Scientist: The target is dodecin from Nitrososphaeria: MVYKYIEIVGTSPTGINEAVNNAFKEASKTVKNIQWGEMGRVTFRLDENQQVEYQVEVRIGFKIERAD

The starting minibinder is: SQNERMMGIADKLFALLGKYEKKLQNELLASPFKDYDKIFDKILEEAKKELYALAKKMKDPAAIHFARSIVRFFRENKKEYLDFMKKLKKAKQ

The two are predicted to dock like this:
């Protein structure tokens, strides 16, 4: 059994949970057979208007189908 | 489909995470910096227990993997998270 990974940075103004979910939603549009994901580093931005951006690295593993 | 199943698992676990993430942020913003380590550890332990319990009820190995990854993420990024919360608290003053 062979897996591939993709790495996506999910972002959100409200929380880490939303940032990661956004990464999964995007991945689900582009790869099939997602098996699991891992959260990596987080980066935080705070702008001049006190607006927050959460940036979470997400590694998403998916199963390779032999016929694709 | 497999992606729908995985998205369902993620939605449930990350909704529960969001509850504890909000609780953690609220307690940190209301507390002196010297208490940050113990507040973080307390709330992460509470979240871990509920995440693992929810993941077990799903009866899917992927849910257990997700729950463990969430807990590991917060442990590995604890310093960066707390450093940011200190910055955020100062910015709100």
């Amino acid at each position: 059994m062979v897996y591939k990974y993709i790495e996506i940075v999910g972002t959100s103004p409200t929380g880490i949970n939303e940032a990661v979910n956004n990464a999964f939603k995007e991945a689900s549009k582009t790869v099939k057979n997602i098996q699991w994901g891992e959260m990596g580093r987080v980066t935080f931005r705070l702008d001049e208007n006190q607006q927050v951006e959460y940036q979470v690295e997400v590694r998403i593993g998916f199963k390779i189908e032999r016929a694709d | 489909s497999q992606n729908e199943r995985m998205m369902g698992i993620a939605d449930k676990l990350f909704a529960l995470l969001g509850k504890y993430e909000k609780k953690l942020q609220n307690e940190l913003l209301a507390s002196p910096f010297k208490d940050y380590d113990k507040i973080f550890d307390k709330i992460l332990e509470e979240a871990k227990k509920e995440l693992y319990a929810l993941a077990k009820k799903m009866k899917d190995p992927a849910a257990i993997h997700f729950a463990r990854s969430i807990v590991r993420f917060f442990r590995e990024n604890k310093k960066e998270y707390l450093d940011f919360m200190k910055k955020l608290k100062k910015a709100k003053q």

Colleague: Every structure and binding outcome here comes from computation, not from experiment.

Scientist: What does M7W do in the binder's first helix?

Colleague: Predicted binding is weaker, so the start remains the parent sequence. Methionine lies against target Phe24, Lys25 and Ser28, whereas tryptophan meets only Phe24. A flexible chain probably follows this helical surface better than a broad ring.

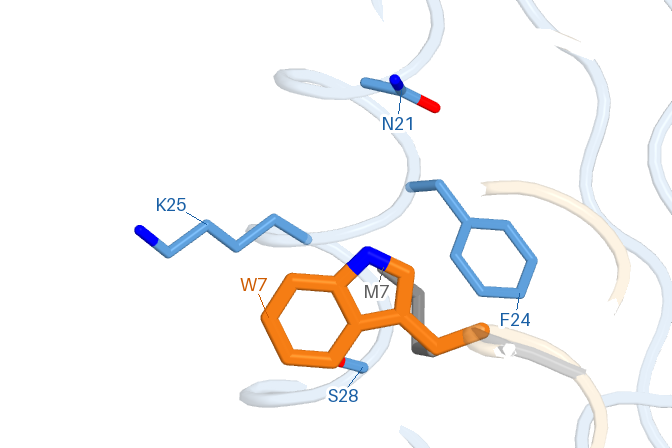
M7W beside target Phe24, Lys25 and Ser28, with the old side chain gray, the new one orange and target residues blue. Throughout, dashed lines are the polar contacts of just the one model drawn; the text follows the consensus of the predictions, so the two can differ.

Scientist: And Q2D, near the binder's N-terminus?

Colleague: It scores level with the parent sequence and is not kept. Both side chains touch target Asn33, and aspartate trades a hydrogen bond to the Ile34 backbone for one to Gln35.

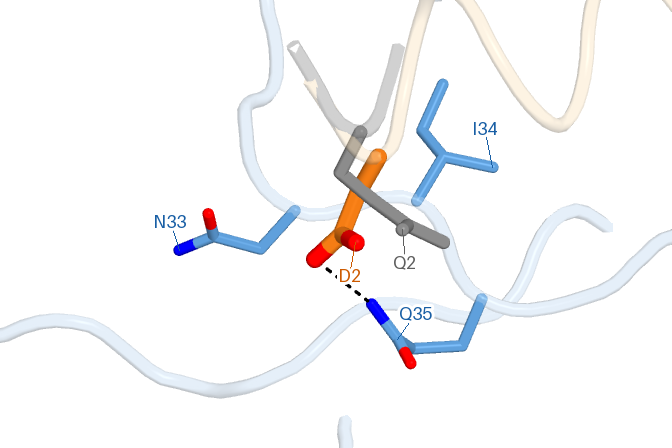
Q2D with target Asn33, Ile34 and Gln35.

Scientist: What about N3L together with F73M, in the third helix?

Colleague: Predicted affinity falls, and both are dropped. Leucine cannot make asparagine's hydrogen bonds to the target backbone at Val31, Asn33 and Ile34. Methionine gains target Val20 but loses Gly40 and Val56. Either mutation could be responsible.

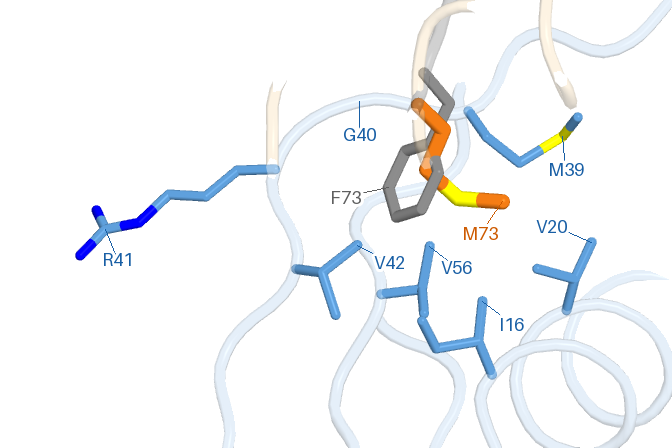
F73M among target Ile16, Val20, Met39, Gly40, Val42 and Val56.

Scientist: How does Y81V fare, further along that helix?

Colleague: Predicted binding hardly changes, so tyrosine stays. Its ring rests on target Ile16 and Phe44, while valine only grazes Val42 and Phe44. The contacts don't explain why that loss is tolerated.

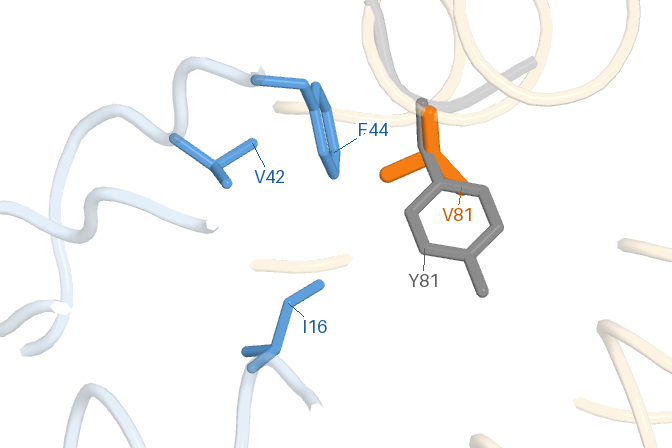
Y81V near target Ile16, Val42 and Phe44.

Scientist: Suppose the first helix takes M6F and D11S.

Colleague: That gives a predicted gain and becomes the parent sequence. Methionine touches target Ile34 and Gln35; phenylalanine spans Phe24, Ile34, Trp36 and Gly37, bridging helix and strand. Serine gives up aspartate's hydrogen bond to target Asn21. The aromatic packing plausibly helps, though the mutations are not separated.

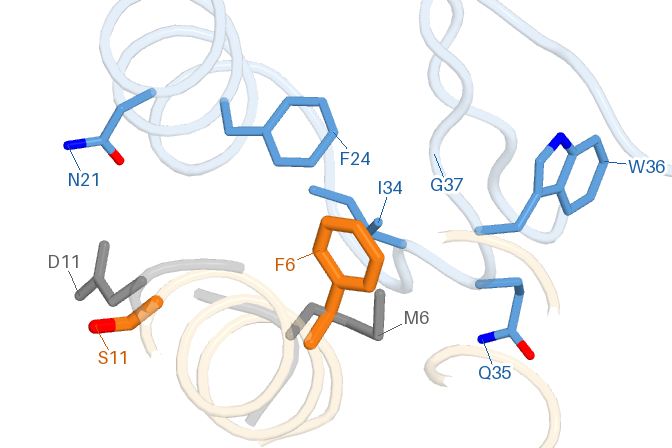
M6F and D11S with target Asn21, Phe24, Ile34, Trp36 and Gly37.

Scientist: What comes of F84H, late in the third helix?

Colleague: The predicted effect is neutral, and it is not adopted. Histidine keeps the contacts with target Phe44, Val52 and Tyr54 and hydrogen bonds to Tyr54. Binder Gln25 loses its own bond to that tyrosine, perhaps cancelling any benefit.

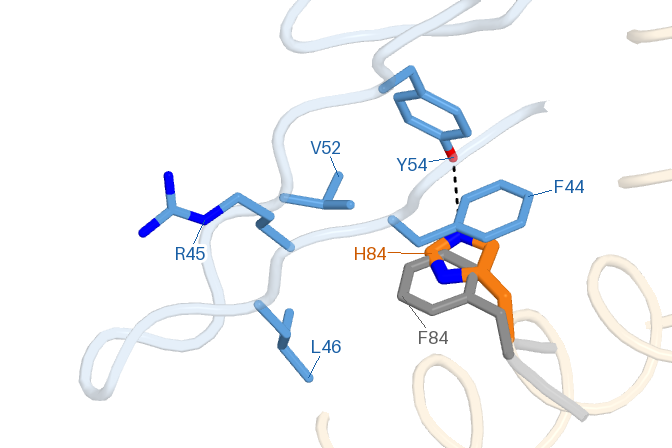
F84H beside target Phe44, Val52 and Tyr54.

Scientist: And Q2D, S11D and F84Y combined?

Colleague: Predicted binding is stronger, so all three enter the parent sequence. Binder Asp2 adds a hydrogen bond to target Gln35, and Asp11 brushes target Asn21, where serine has no lasting contact. Tyrosine covers the same target residues as phenylalanine. Q2D alone is neutral in the starting design, and no single mutation can be credited here.

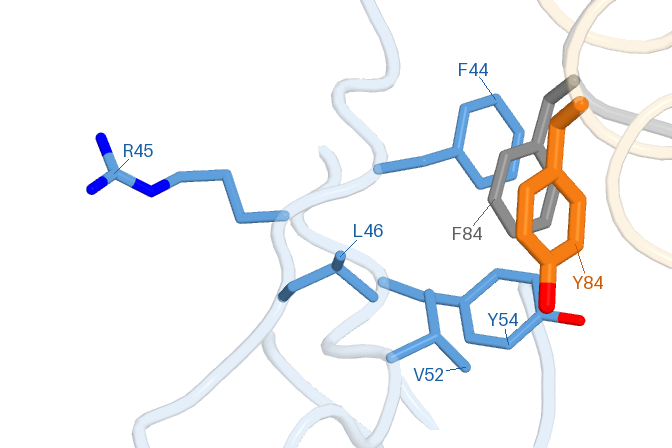
F84Y beside target Phe44, Val52 and Tyr54.

Scientist: Does L17I, midway along the first helix, matter?

Colleague: It scores below the parent sequence, so leucine stays. Leucine reaches target Asn17 and Met39, while isoleucine only skims Asn17. Branching nearer the backbone seems to suit this spot less well.

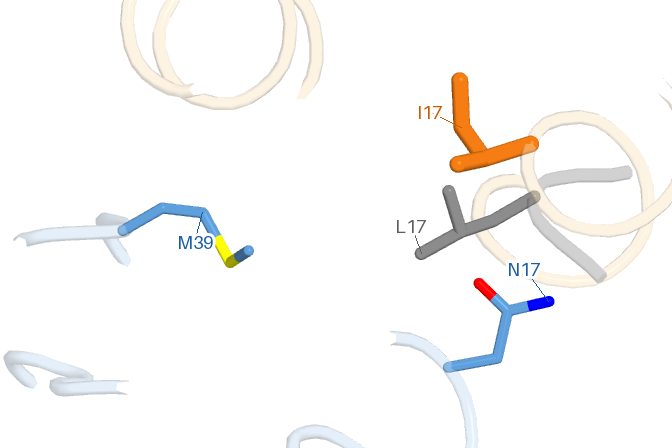
L17I with target Asn17 and Met39.

Scientist: What about F14L, one turn earlier?

Colleague: Predicted affinity rises, making this variant the parent sequence. Both residues sit against target Asn17, Val20, Asn21 and Phe24, with a backbone hydrogen bond to Asn17. Those contacts don't explain the difference, though the smaller side chain may fit more comfortably against the target helix.

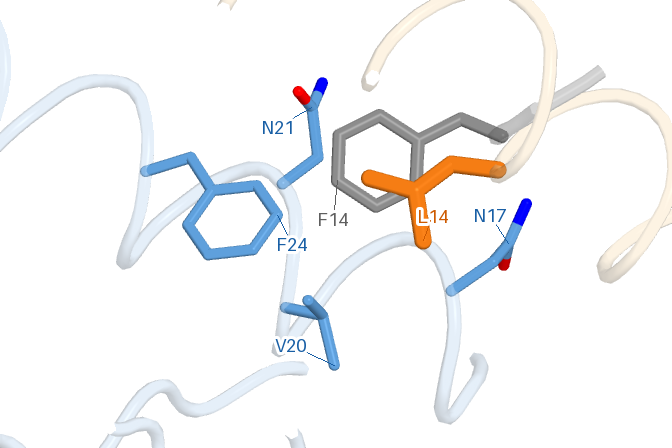
F14L facing target Asn17, Val20, Asn21 and Phe24.

Scientist: How about G18H in the first helix, with F73D and E80L in the third?

Colleague: The predicted loss is large, and none is kept. Histidine adds a hydrogen bond to target Asn17, and leucine touches Phe44 as glutamate does. Aspartate, however, loses target Ile16, Val42 and Val56. Placing a charge in that hydrophobic patch is probably costly, although it is not isolated here.

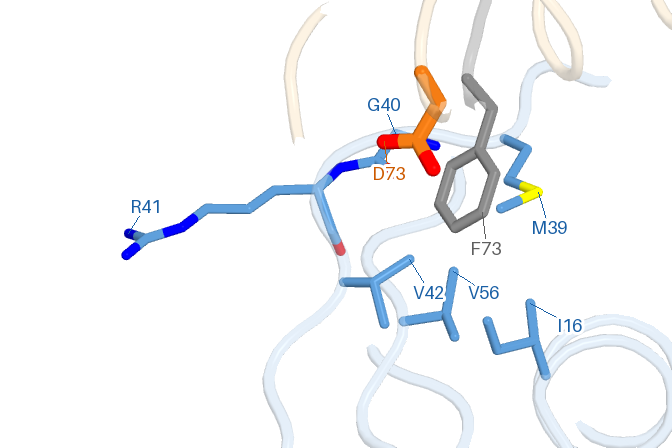
F73D among target Ile16, Met39, Gly40, Val42 and Val56.

Scientist: And L17E paired with F73M?

Colleague: Predicted binding weakens, leaving the parent sequence unchanged. Glutamate hydrogen bonds to the target's Asn17 backbone but gives up leucine's packing against Asn17 and Met39. Methionine again misses target Gly40 and Val56. Both reduce nonpolar contact, so both may contribute.

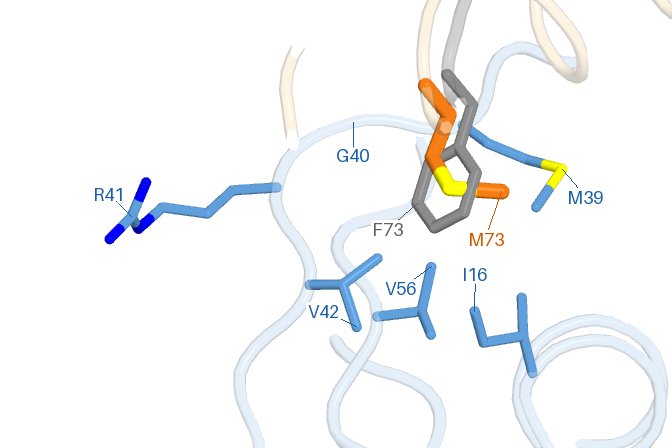
F73M with target Ile16, Met39, Gly40, Val42 and Val56.

Scientist: What do F74Y and E80R do in the third helix?

Colleague: Predicted affinity holds steady, and neither is carried forward. Either ring at binder position 74 meets target Ile16. Arginine exchanges glutamate's contact with target Phe44 for one with Arg41, where the like charges may offset the packing.

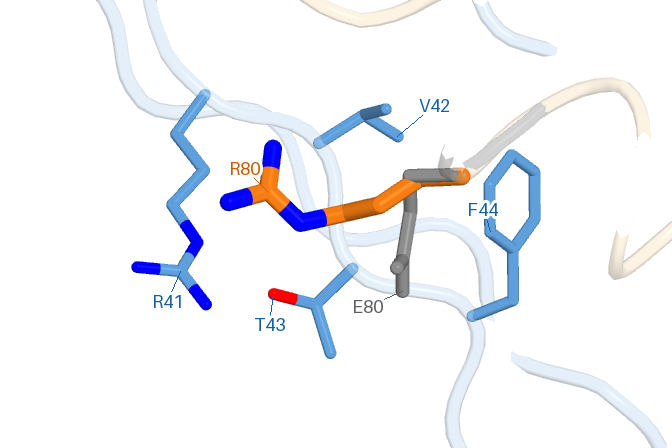
E80R near target Arg41 and Phe44.

Scientist: Take L14N, F73I and E80L together.

Colleague: The predicted effect is negative, so the variant is set aside. Asparagine keeps the backbone hydrogen bond to target Asn17, but its packing shrinks to Val20. Isoleucine reaches only target Met39 and Gly40, while binder Leu80 stays against target Phe44. A new salt bridge between binder Arg72 and target Glu38 apparently cannot make up for the thinner hydrophobic cover.

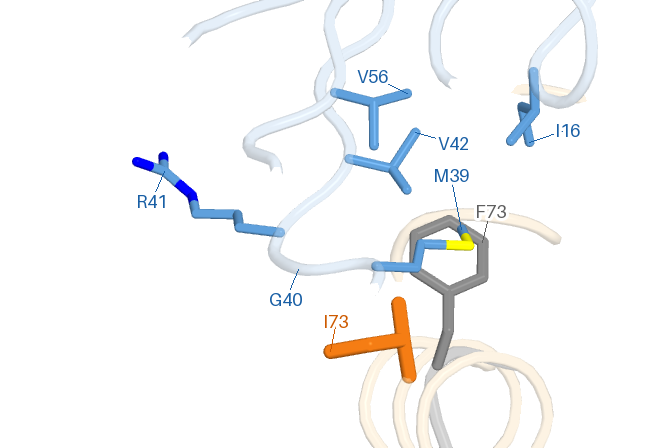
F73I among target Ile16, Met39, Gly40, Val42 and Val56.

Scientist: What happens with D2N and L14F?

Colleague: That variant scores far below the parent sequence and is discarded. Asparagine loses the hydrogen bond to target Gln35. Phenylalanine keeps the backbone bond to target Asn17 but no longer nestles against that residue. The direction agrees with the earlier preference for leucine, but these modest contact changes don't explain the size.

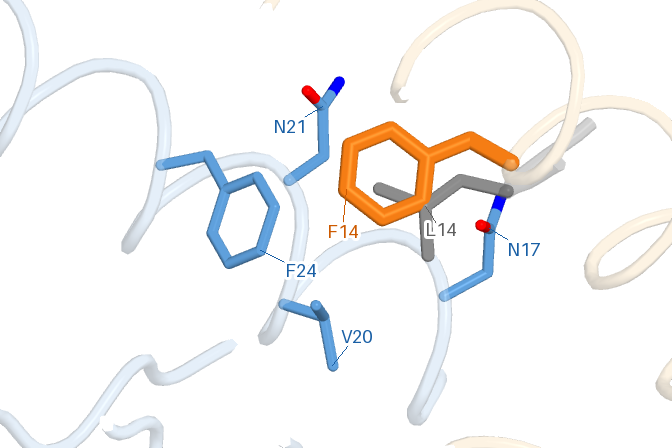
L14F facing target Asn17, Val20, Asn21 and Phe24.

Scientist: And F73M by itself?

Colleague: Predicted affinity falls, so phenylalanine stays. Its ring touches target Ile16, Met39, Gly40, Val42 and Val56, whereas methionine here retains only Met39. This isolates position 73 and suggests that hydrophobicity is not enough: the ring's breadth seems to matter for filling the space between the target's helix and strands.

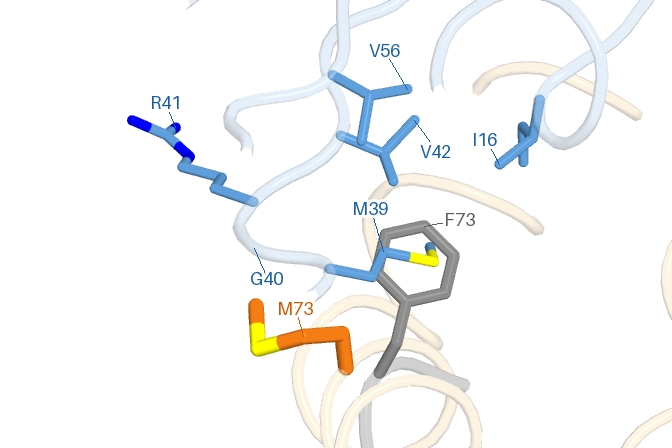
F73M beside target Ile16, Met39, Gly40, Val42 and Val56.

Scientist: How does D2A compare?

Colleague: Predicted binding is about the same, and aspartate is retained. Alanine still touches target Asn33 but cannot hydrogen bond to Gln35. That bond therefore looks dispensable, which hints that L14F matters more than D2N in their shared predicted loss.

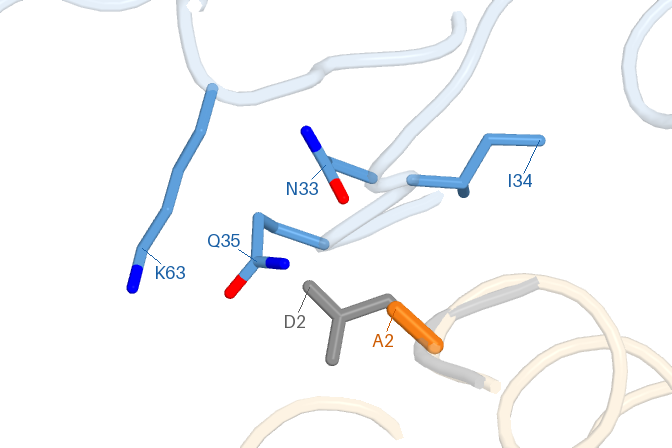
D2A with target Asn33, Ile34 and Gln35.

Scientist: What about E21K in the first helix, plus F66Y and Y84I in the third?

Colleague: Predicted binding is far weaker, so the parent sequence stands. Glutamate lies against target Gly15 and Ile16 and hydrogen bonds to the backbone of Ile16 and Asn17; lysine makes only glancing contact with Gly15 and Asn17. The target helix begins there, and its exposed amides should favor a carboxylate over a positive charge. Binder Tyr66 still meets target Phe24 and Met39, and binder Ile84 still meets target Phe44 and Val52. The charge reversal is thus the likeliest cause, though no variant isolates it.

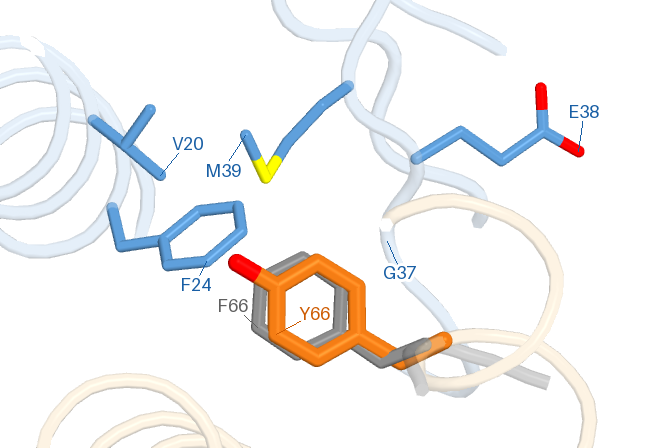
F66Y near target Val20, Phe24 and Met39.

Scientist: Which design is best overall?

Colleague: The one carrying Q2D, M6F, F14L and F84Y, with position 11 back at aspartate. Its predicted binding is far stronger than the start's, and its interface is modelled with confidence.

Its sequence is: SDNERFMGIADKLLALLGKYEKKLQNELLASPFKDYDKIFDKILEEAKKELYALAKKMKDPAAIHFARSIVRFFRENKKEYLDYMKKLKKAKQ

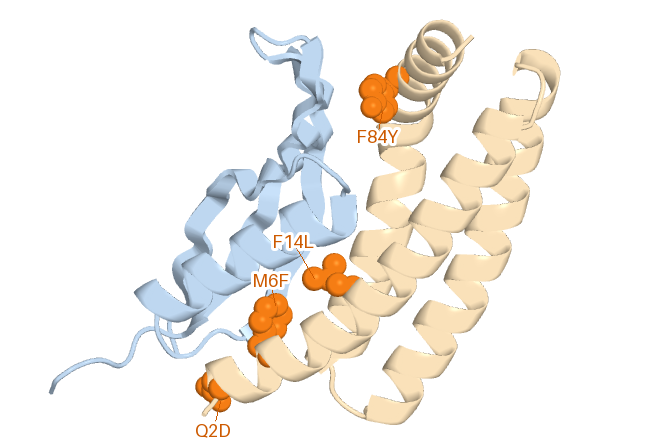
The final complex, with the target pale blue, the binder pale orange and side chains that differ from the start as orange spheres.

Scientist: So what does this target want from a binder?

Colleague: The predictions favor well-fitted hydrophobic side chains on the binder's first and third helices. Phe73 has the clearest support, covering the patch around target Ile16, Met39 and Val42. Along the target helix, they favor flexible Met7 and leucines at binder positions 14 and 17, probably helped by an aromatic residue at position 6.

They also appear to favor binder Asn3 and Glu21, which hydrogen bond to the target backbone at opposite ends of that helix, though this evidence comes from combined mutations. Binder positions 2, 74, 80, 81 and 84 tolerate some change. The predictions argue against bulky rings at 7 or 14, isoleucine at 17, probably a positive charge at 21, and giving up the aromatic ring at 73.